Side-chain swaps in a minibinder against a bacterial DUF1349 domain-containing protein

Target sequence: MNEPARWSLEDALVIRTDAETDFWQRTHYGFRADNGHFLSAEWTGDFTMETRVRFAPVHQYDQAGLMVRFSEDEWLKASVEFEPEGPARLGAVVTRGGYSDWSTQDFPREQREIELRVRREHATFIVEWRSVWAEWTQLRVAPLQGGAVARVGVYACSPKGEGLEARFENLRIA

Starting binder sequence: DDDDDEQDLFLPFPRRSDSSYSDEEFRERALLIARWFADFAGADDDDIEVEDDGEYLNIRIRVRRR

Structure prediction before any mutation:
Amino acid sequence: MNEPARWSLEDALVIRTDAETDFWQRTHYGFRADNGHFLSAEWTGDFTMETRVRFAPVHQYDQAGLMVRFSEDEWLKASVEFEPEGPARLGAVVTRGGYSDWSTQDFPREQREIELRVRREHATFIVEWRSVWAEWTQLRVAPLQGGAVARVGVYACSPKGEGLEARFENLRIA
Amino acid sequence: DDDDDEQDLFLPFPRRSDSSYSDEEFRERALLIARWFADFAGADDDDIEVEDDGEYLNIRIRVRRR
């Protein structure tokens, strides 16, 4: 867990990201980063984890969402990543054996909230999303190999510069 | 497995030598986070167990499946 310099917790968790924070392993860009902000708890076995994320991005790749982590080389993150020219990227990154695999789809740049859900069924992880009041839509299904105990929770990153404000509401796990 | 009524959330909070928090602030922040996780997991304050081994403040939350 990399605690951001600015966060608060009253009726919701609010994080303001530090600059040059990311989770990525090698693929395409040739770098490794494991210094994103991750507020987590350990959970044993299967789960369904969901949250609403409200976000105010500033710089390209600003992102906030859900993460499941076994190690720096074995994890999943799901979020909306900001793009300054064009639609945002709703997607999930799966890192296995130290190599990241990213899938994306367009998300309206003006939209400032999303609900995300990650379900674990043994070694299978199912990522889902929805707009508020909509039905859940599957975004990704992927395996991870890390055993029964996973760190699960919310994350936020600003790979370029500081100042993403992310608000996490209604985090649930069962 | 469907009949398993109990599950744990485990939150280890390491003490860091480079932290600007006093020990009181550290504990207060850790418990604030734990209560946030407990609330979202459907647990109450009675389900929160705290263990301090000097290096970690370890918080365990019992979660009941419904």

All structures and binding effects described here are predicted by computation, and none has been measured in a laboratory.

1. What does Phe37Leu, in the binder's helix, do to the starting design? Prediction: The variant is predicted to bind worse. Phe37 lies against target Leu39, Ser40, Ala41 and Leu171, whereas with leucine the binder cannot be placed reliably. The smaller side chain probably cannot cover this patch as a flat ring does. Phe37 stays.

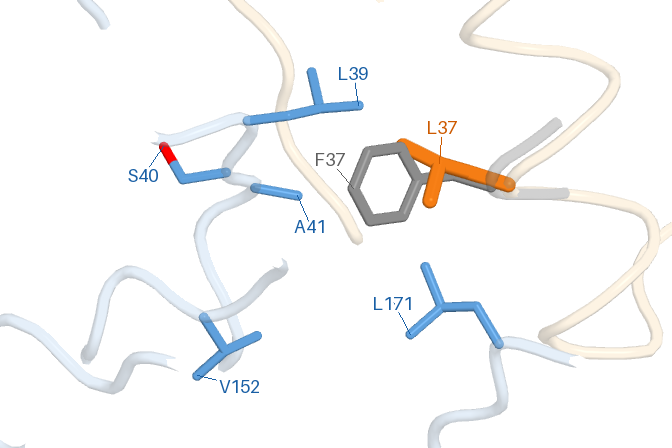
Phe37Leu, with the old side chain in gray, the new one in orange, and target Leu39, Ser40, Ala41, Val152 and Leu171 in blue. Dashes in these pictures mark polar contacts in a single prediction; some don't hold up in repeat predictions, and the text doesn't count them.

2. Does Asp45Glu, in a binder loop, make a difference? Prediction: Predicted affinity is about the same. Neither side chain keeps a steady contact with the target, and the charge is conserved. Binder Phe37 loses touch with target Leu171 at no apparent cost. The swap is not kept.

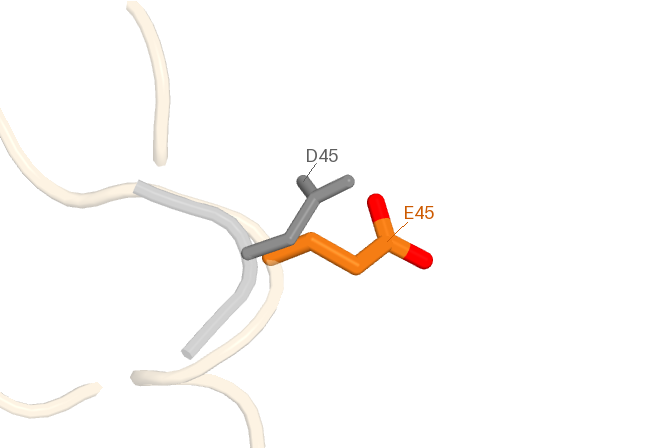
Asp45Glu, with no target residue near enough to draw.

3. What follows from Asp1Ser, at the binder's amino terminus? Prediction: Predicted binding is essentially unchanged. Neither residue settles against the target, which may be why losing the charge matters so little. The starting sequence remains the best design so far.

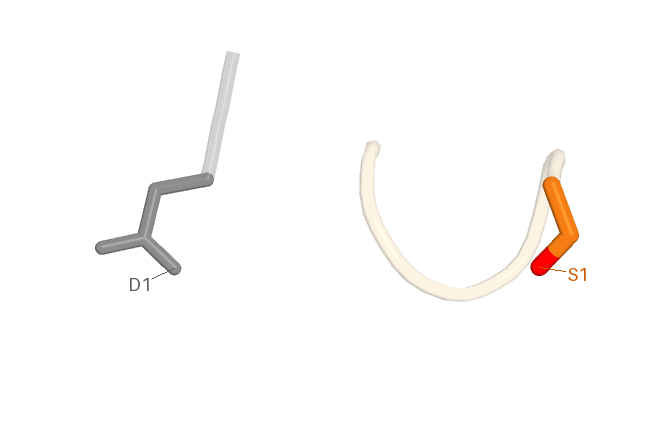
Asp1Ser, with the old binder laid onto the new pose and no target residue near enough to draw.

4. How do Leu9Asn, Phe10Trp and Phe13Met act together in the binder's first strand? Prediction: Predicted affinity is lower. Binder Leu9 touches target Ala41 and Trp43, Phe10 shares a backbone hydrogen bond with target Glu42, and Phe13 meets target Met1. The variant's contacts are uncertain. Polar asparagine may suit the nonpolar patch poorly, but this step cannot separate the three swaps. All are dropped.

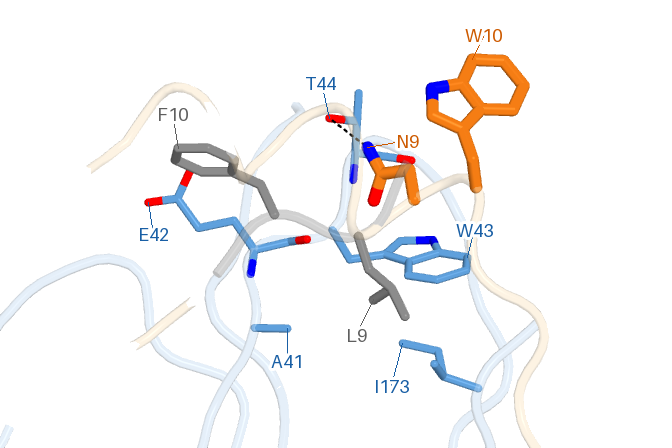
Leu9Asn and Phe10Trp, near target Ala41, Glu42, Trp43, Thr44 and Ile173.

5. What happens with Leu11Phe, in the same strand? Prediction: This design is predicted to bind worse. Leu11 rests on target Ala41, and with phenylalanine no dependable binding arrangement emerges. A rigid ring may be too bulky where the binder and target strands meet. Leucine is retained.

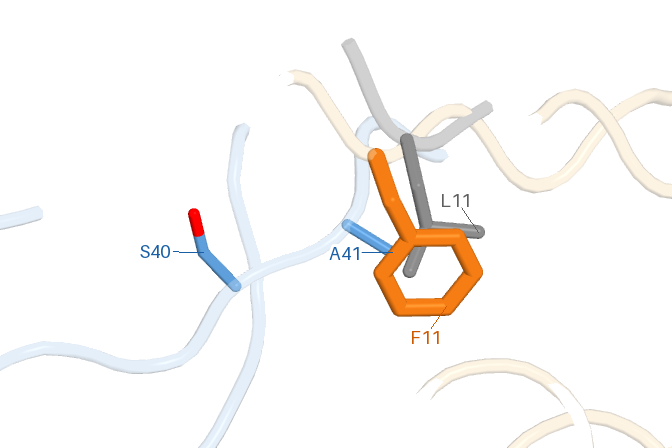
Leu11Phe, beside target Ser40 and Ala41.

6. How does the binder respond to Arg29Met in its helix? Prediction: Its predicted affinity holds about level. Both side chains lean on target Trp7, suggesting that this contact uses arginine's hydrocarbon stretch and does not require its charge. Binder Ile33 loses its own contact with that tryptophan. The swap is not carried forward.

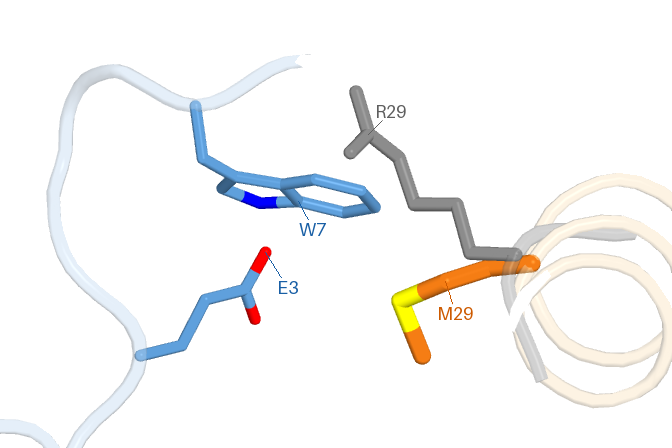
Arg29Met, near target Glu3 and Trp7.

7. What is the effect of Pro12Thr, in the binder's first strand? Prediction: The swap lowers predicted affinity. Pro12 only grazes target Glu42, and the variant's placement is uncertain, so contacts do not explain the loss. Proline's restricted backbone might help shape the strand. Pro12 stays.

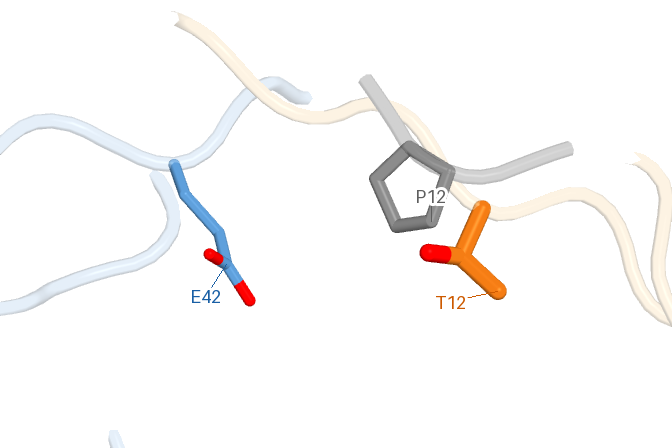
Pro12Thr, beside target Glu42.

8. Does Arg65Thr, in the loop at the binder's far end, change anything? Prediction: The variant is predicted to bind about equally well. Arginine just brushes target Trp43 and Asp46, while threonine sits against that tryptophan. The closer contact brings no evident benefit, and the starting sequence is still the best design so far.

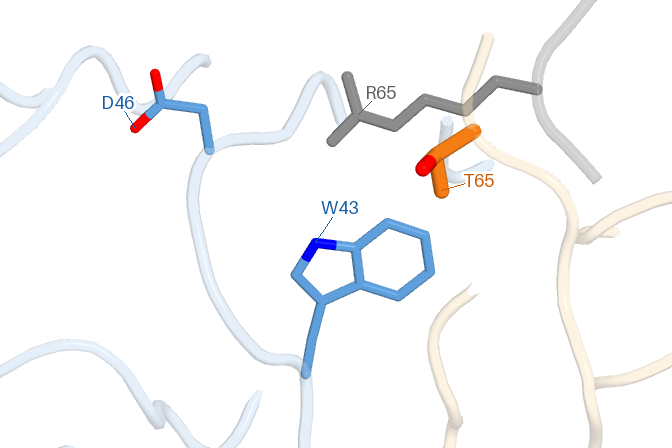
Arg65Thr, near target Trp43 and Asp46.

9. What comes of combining Leu9Met in the binder's first strand with Ile33Leu and Trp36Leu in its helix? Prediction: Predicted affinity is higher. Met9 keeps the contacts with target Ala41 and Trp43, and Leu33 keeps those with target Trp7 and Leu39. Leu36 still touches target Leu9 and Leu13 but gives up Leu39 and Leu171. Binder Phe40 gains a backbone hydrogen bond to target Ile173 and leaves target Asn170. Also lost are binder Tyr21's hydrogen bond to target Glu3 and binder Phe37's contact with target Leu171. Less bulk may let the helix settle differently on these leucines, although no single swap can be credited. All three enter the best design so far.

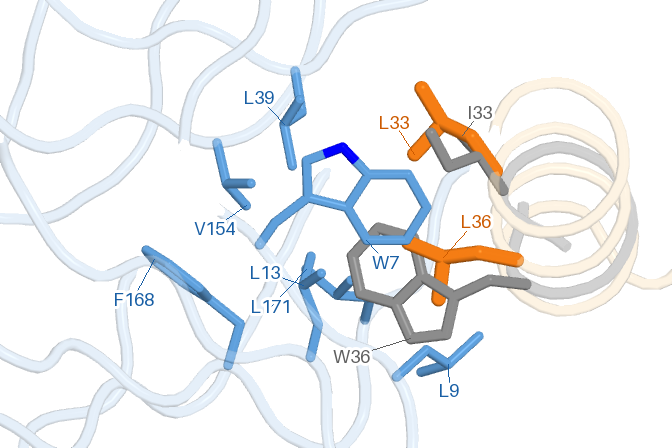
Trp36Leu and Ile33Leu, among target Trp7, Leu9, Leu13, Leu39 and Leu171.

10. On this new background, how does Phe10Leu fare in the first strand? Prediction: The binder is predicted to bind worse. Phe10 lies along target Glu42 and bonds to its backbone, while the leucine variant has no trustworthy placement. Leucine offers the same backbone groups, so the ring itself probably contributes, through packing or by supporting the strand. Phe10 stays.

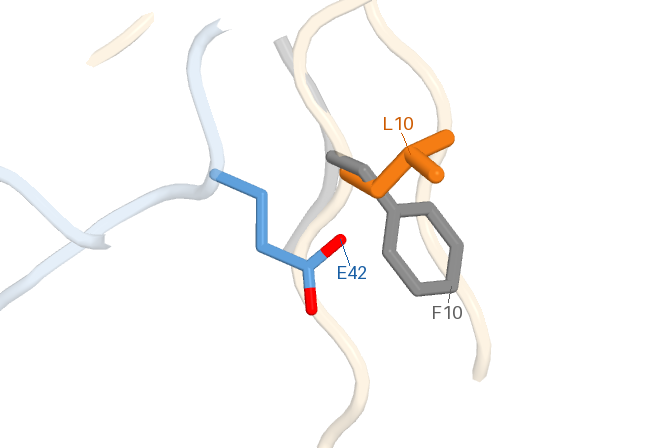
Phe10Leu, beside target Glu42.

11. What about Phe10Trp, on its own? Prediction: Predicted affinity is lower than for the best design so far. It is unclear where this variant sits, or whether the contacts with target Glu42 survive. Aromatic character alone seems insufficient, and together with step 10 this suggests a preference for phenylalanine's size and shape. The swap is dropped.

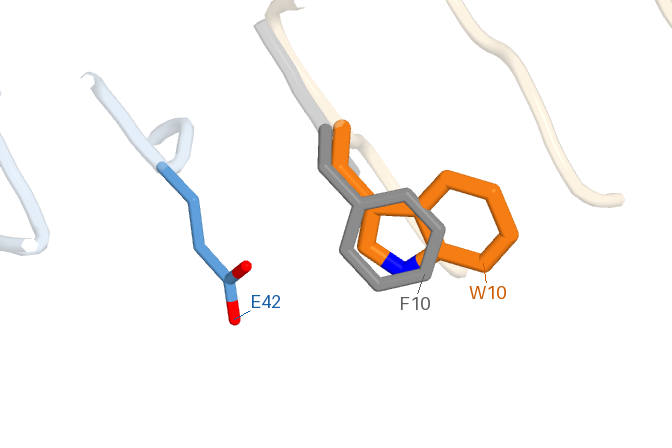
Phe10Trp, beside target Glu42.

12. What results from Met9Asn in the first strand, with Arg29Gln and Phe40Thr in the helix? Prediction: The combination is predicted to bind far worse. Beforehand, Met9 touches target Ala41 and Trp43, Arg29 touches target Trp7, and Phe40 meets target Met49, Leu171, Arg172 and Ile173. Afterward, no contacts can be assigned with confidence. Asparagine at binder position 9 is a suspect, as in step 4, but it is not tested alone. None of the swaps is kept.

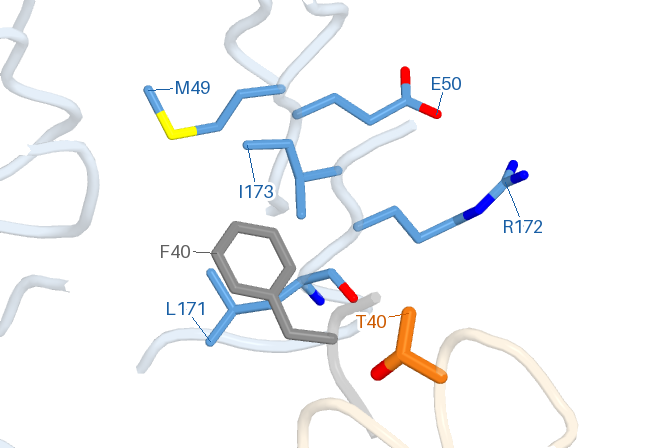
Phe40Thr, with the variant laid onto the earlier design's pose, near target Met49, Glu50, Leu171, Arg172 and Ile173.

13. How does Leu11Ile, in the first strand, compare with the best design so far? Prediction: Predicted affinity is far higher. Isoleucine touches target Ala41 just as leucine does, so the local contact does not explain the gain. Elsewhere, binder Phe13 reaches target Glu3, binder Arg29 hydrogen-bonds to the backbone of target Pro4, and binder Phe37 adds target Gly153. Isoleucine branches close to the backbone and favors strands, which may help seat the whole interface. The swap is kept.

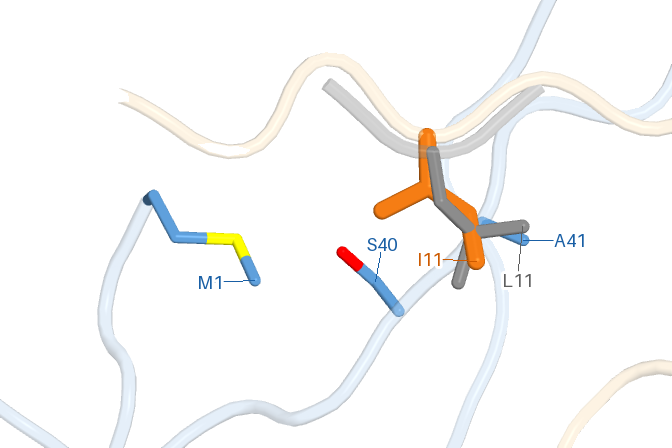
Leu11Ile, near target Met1, Ser40 and Ala41.

14. With Ile11 in place, what does Phe37Leu do in the helix? Prediction: This variant is predicted to bind far worse. The ring now spans target Leu39, Ser40, Ala41 and Gly153, and leucine again leaves the binder's position in doubt. Losses on two backgrounds strengthen the inference that this patch needs a broad side chain. Phe37 stays.

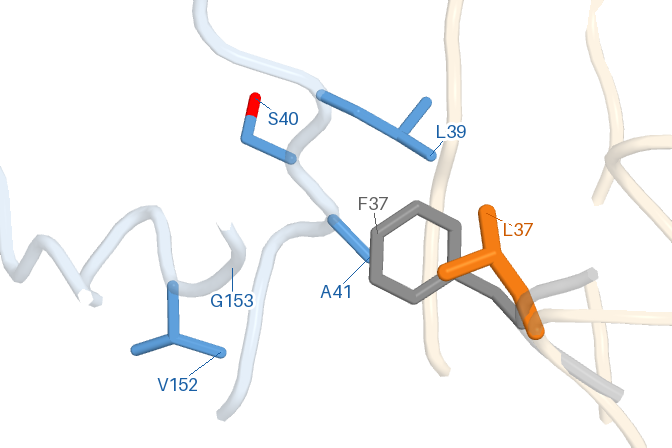
Phe37Leu, among target Leu39, Ser40, Ala41, Val152 and Gly153.

15. Where does Phe40Ser, also in the helix, leave the design? Prediction: It is predicted to bind better. Serine preserves phenylalanine's contact with target Leu171 and backbone hydrogen bond to target Ile173, and adds target Arg172. Binder Leu36 and Phe37 gain target Leu171 and Ile173, respectively, while binder Leu32 loses target Leu9. A small polar residue may let the helix approach the target's carboxyl end more closely. This also cautions against blaming step 12 on the loss of this ring. Ser40 joins the best design so far.

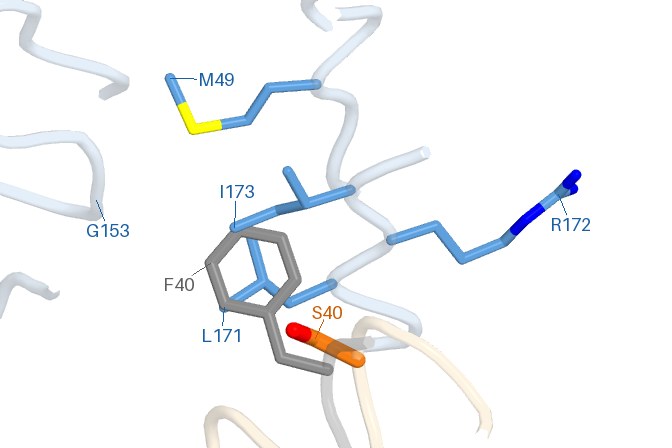
Phe40Ser, near target Met49, Gly153, Leu171, Arg172 and Ile173.

16. What does Gln7Met do in the binder's first strand? Prediction: There is little change in predicted affinity. Both residues lie against target Trp43 and Thr44, but methionine lacks glutamine's hydrogen bond to the Thr44 backbone. A new salt bridge between binder Arg16 and target Glu3 may offset that loss. Gln7 is retained.

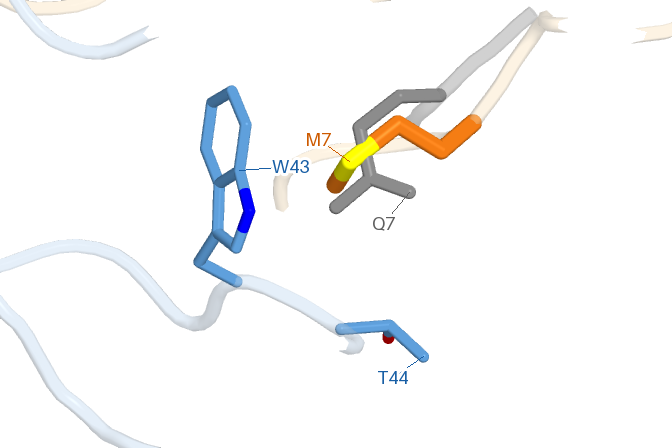
Gln7Met, beside target Trp43 and Thr44.

The best design overall comes from step 15 and carries Leu9Met, Leu11Ile, Ile33Leu, Trp36Leu and Phe40Ser. It is predicted to bind far better than the starting design, and its interface is modelled with confidence.

Final binder sequence: DDDDDEQDMFIPFPRRSDSSYSDEEFRERALLLARLFADSAGADDDDIEVEDDGEYLNIRIRVRRR

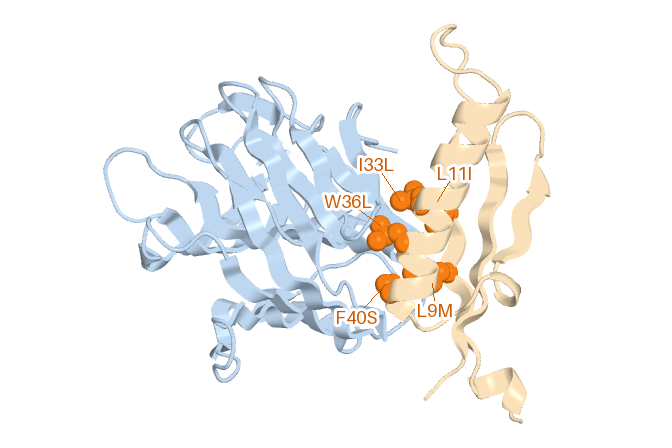
The whole final complex, with the target in pale blue, the binder in pale orange and the side chains that differ from the start as orange spheres.

Against this target, the predictions favor a binder strand paired with the target strand around Ala41 to Thr44. Binder position 9 suits a nonpolar side chain, methionine or leucine, against target Ala41 and Trp43. Phenylalanine is preferred at position 10, isoleucine at 11 and proline at 12.

In the binder's helix, the predictions favor Phe37 over target Leu39 to Ala41, and a small serine at position 40 whose backbone bonds to target Ile173. Leucines at 33 and 36 suit the hydrophobic surface around target Trp7, Leu9 and Leu13, although their predicted benefit is seen only together with binder Met9.

The swaps to avoid are leucine at binder position 37, leucine or tryptophan at 10, phenylalanine at 11, threonine at 12 and, less certainly, asparagine at 9. The single swaps tried at positions 1, 7, 29, 45 and 65 leave predicted affinity about where it was.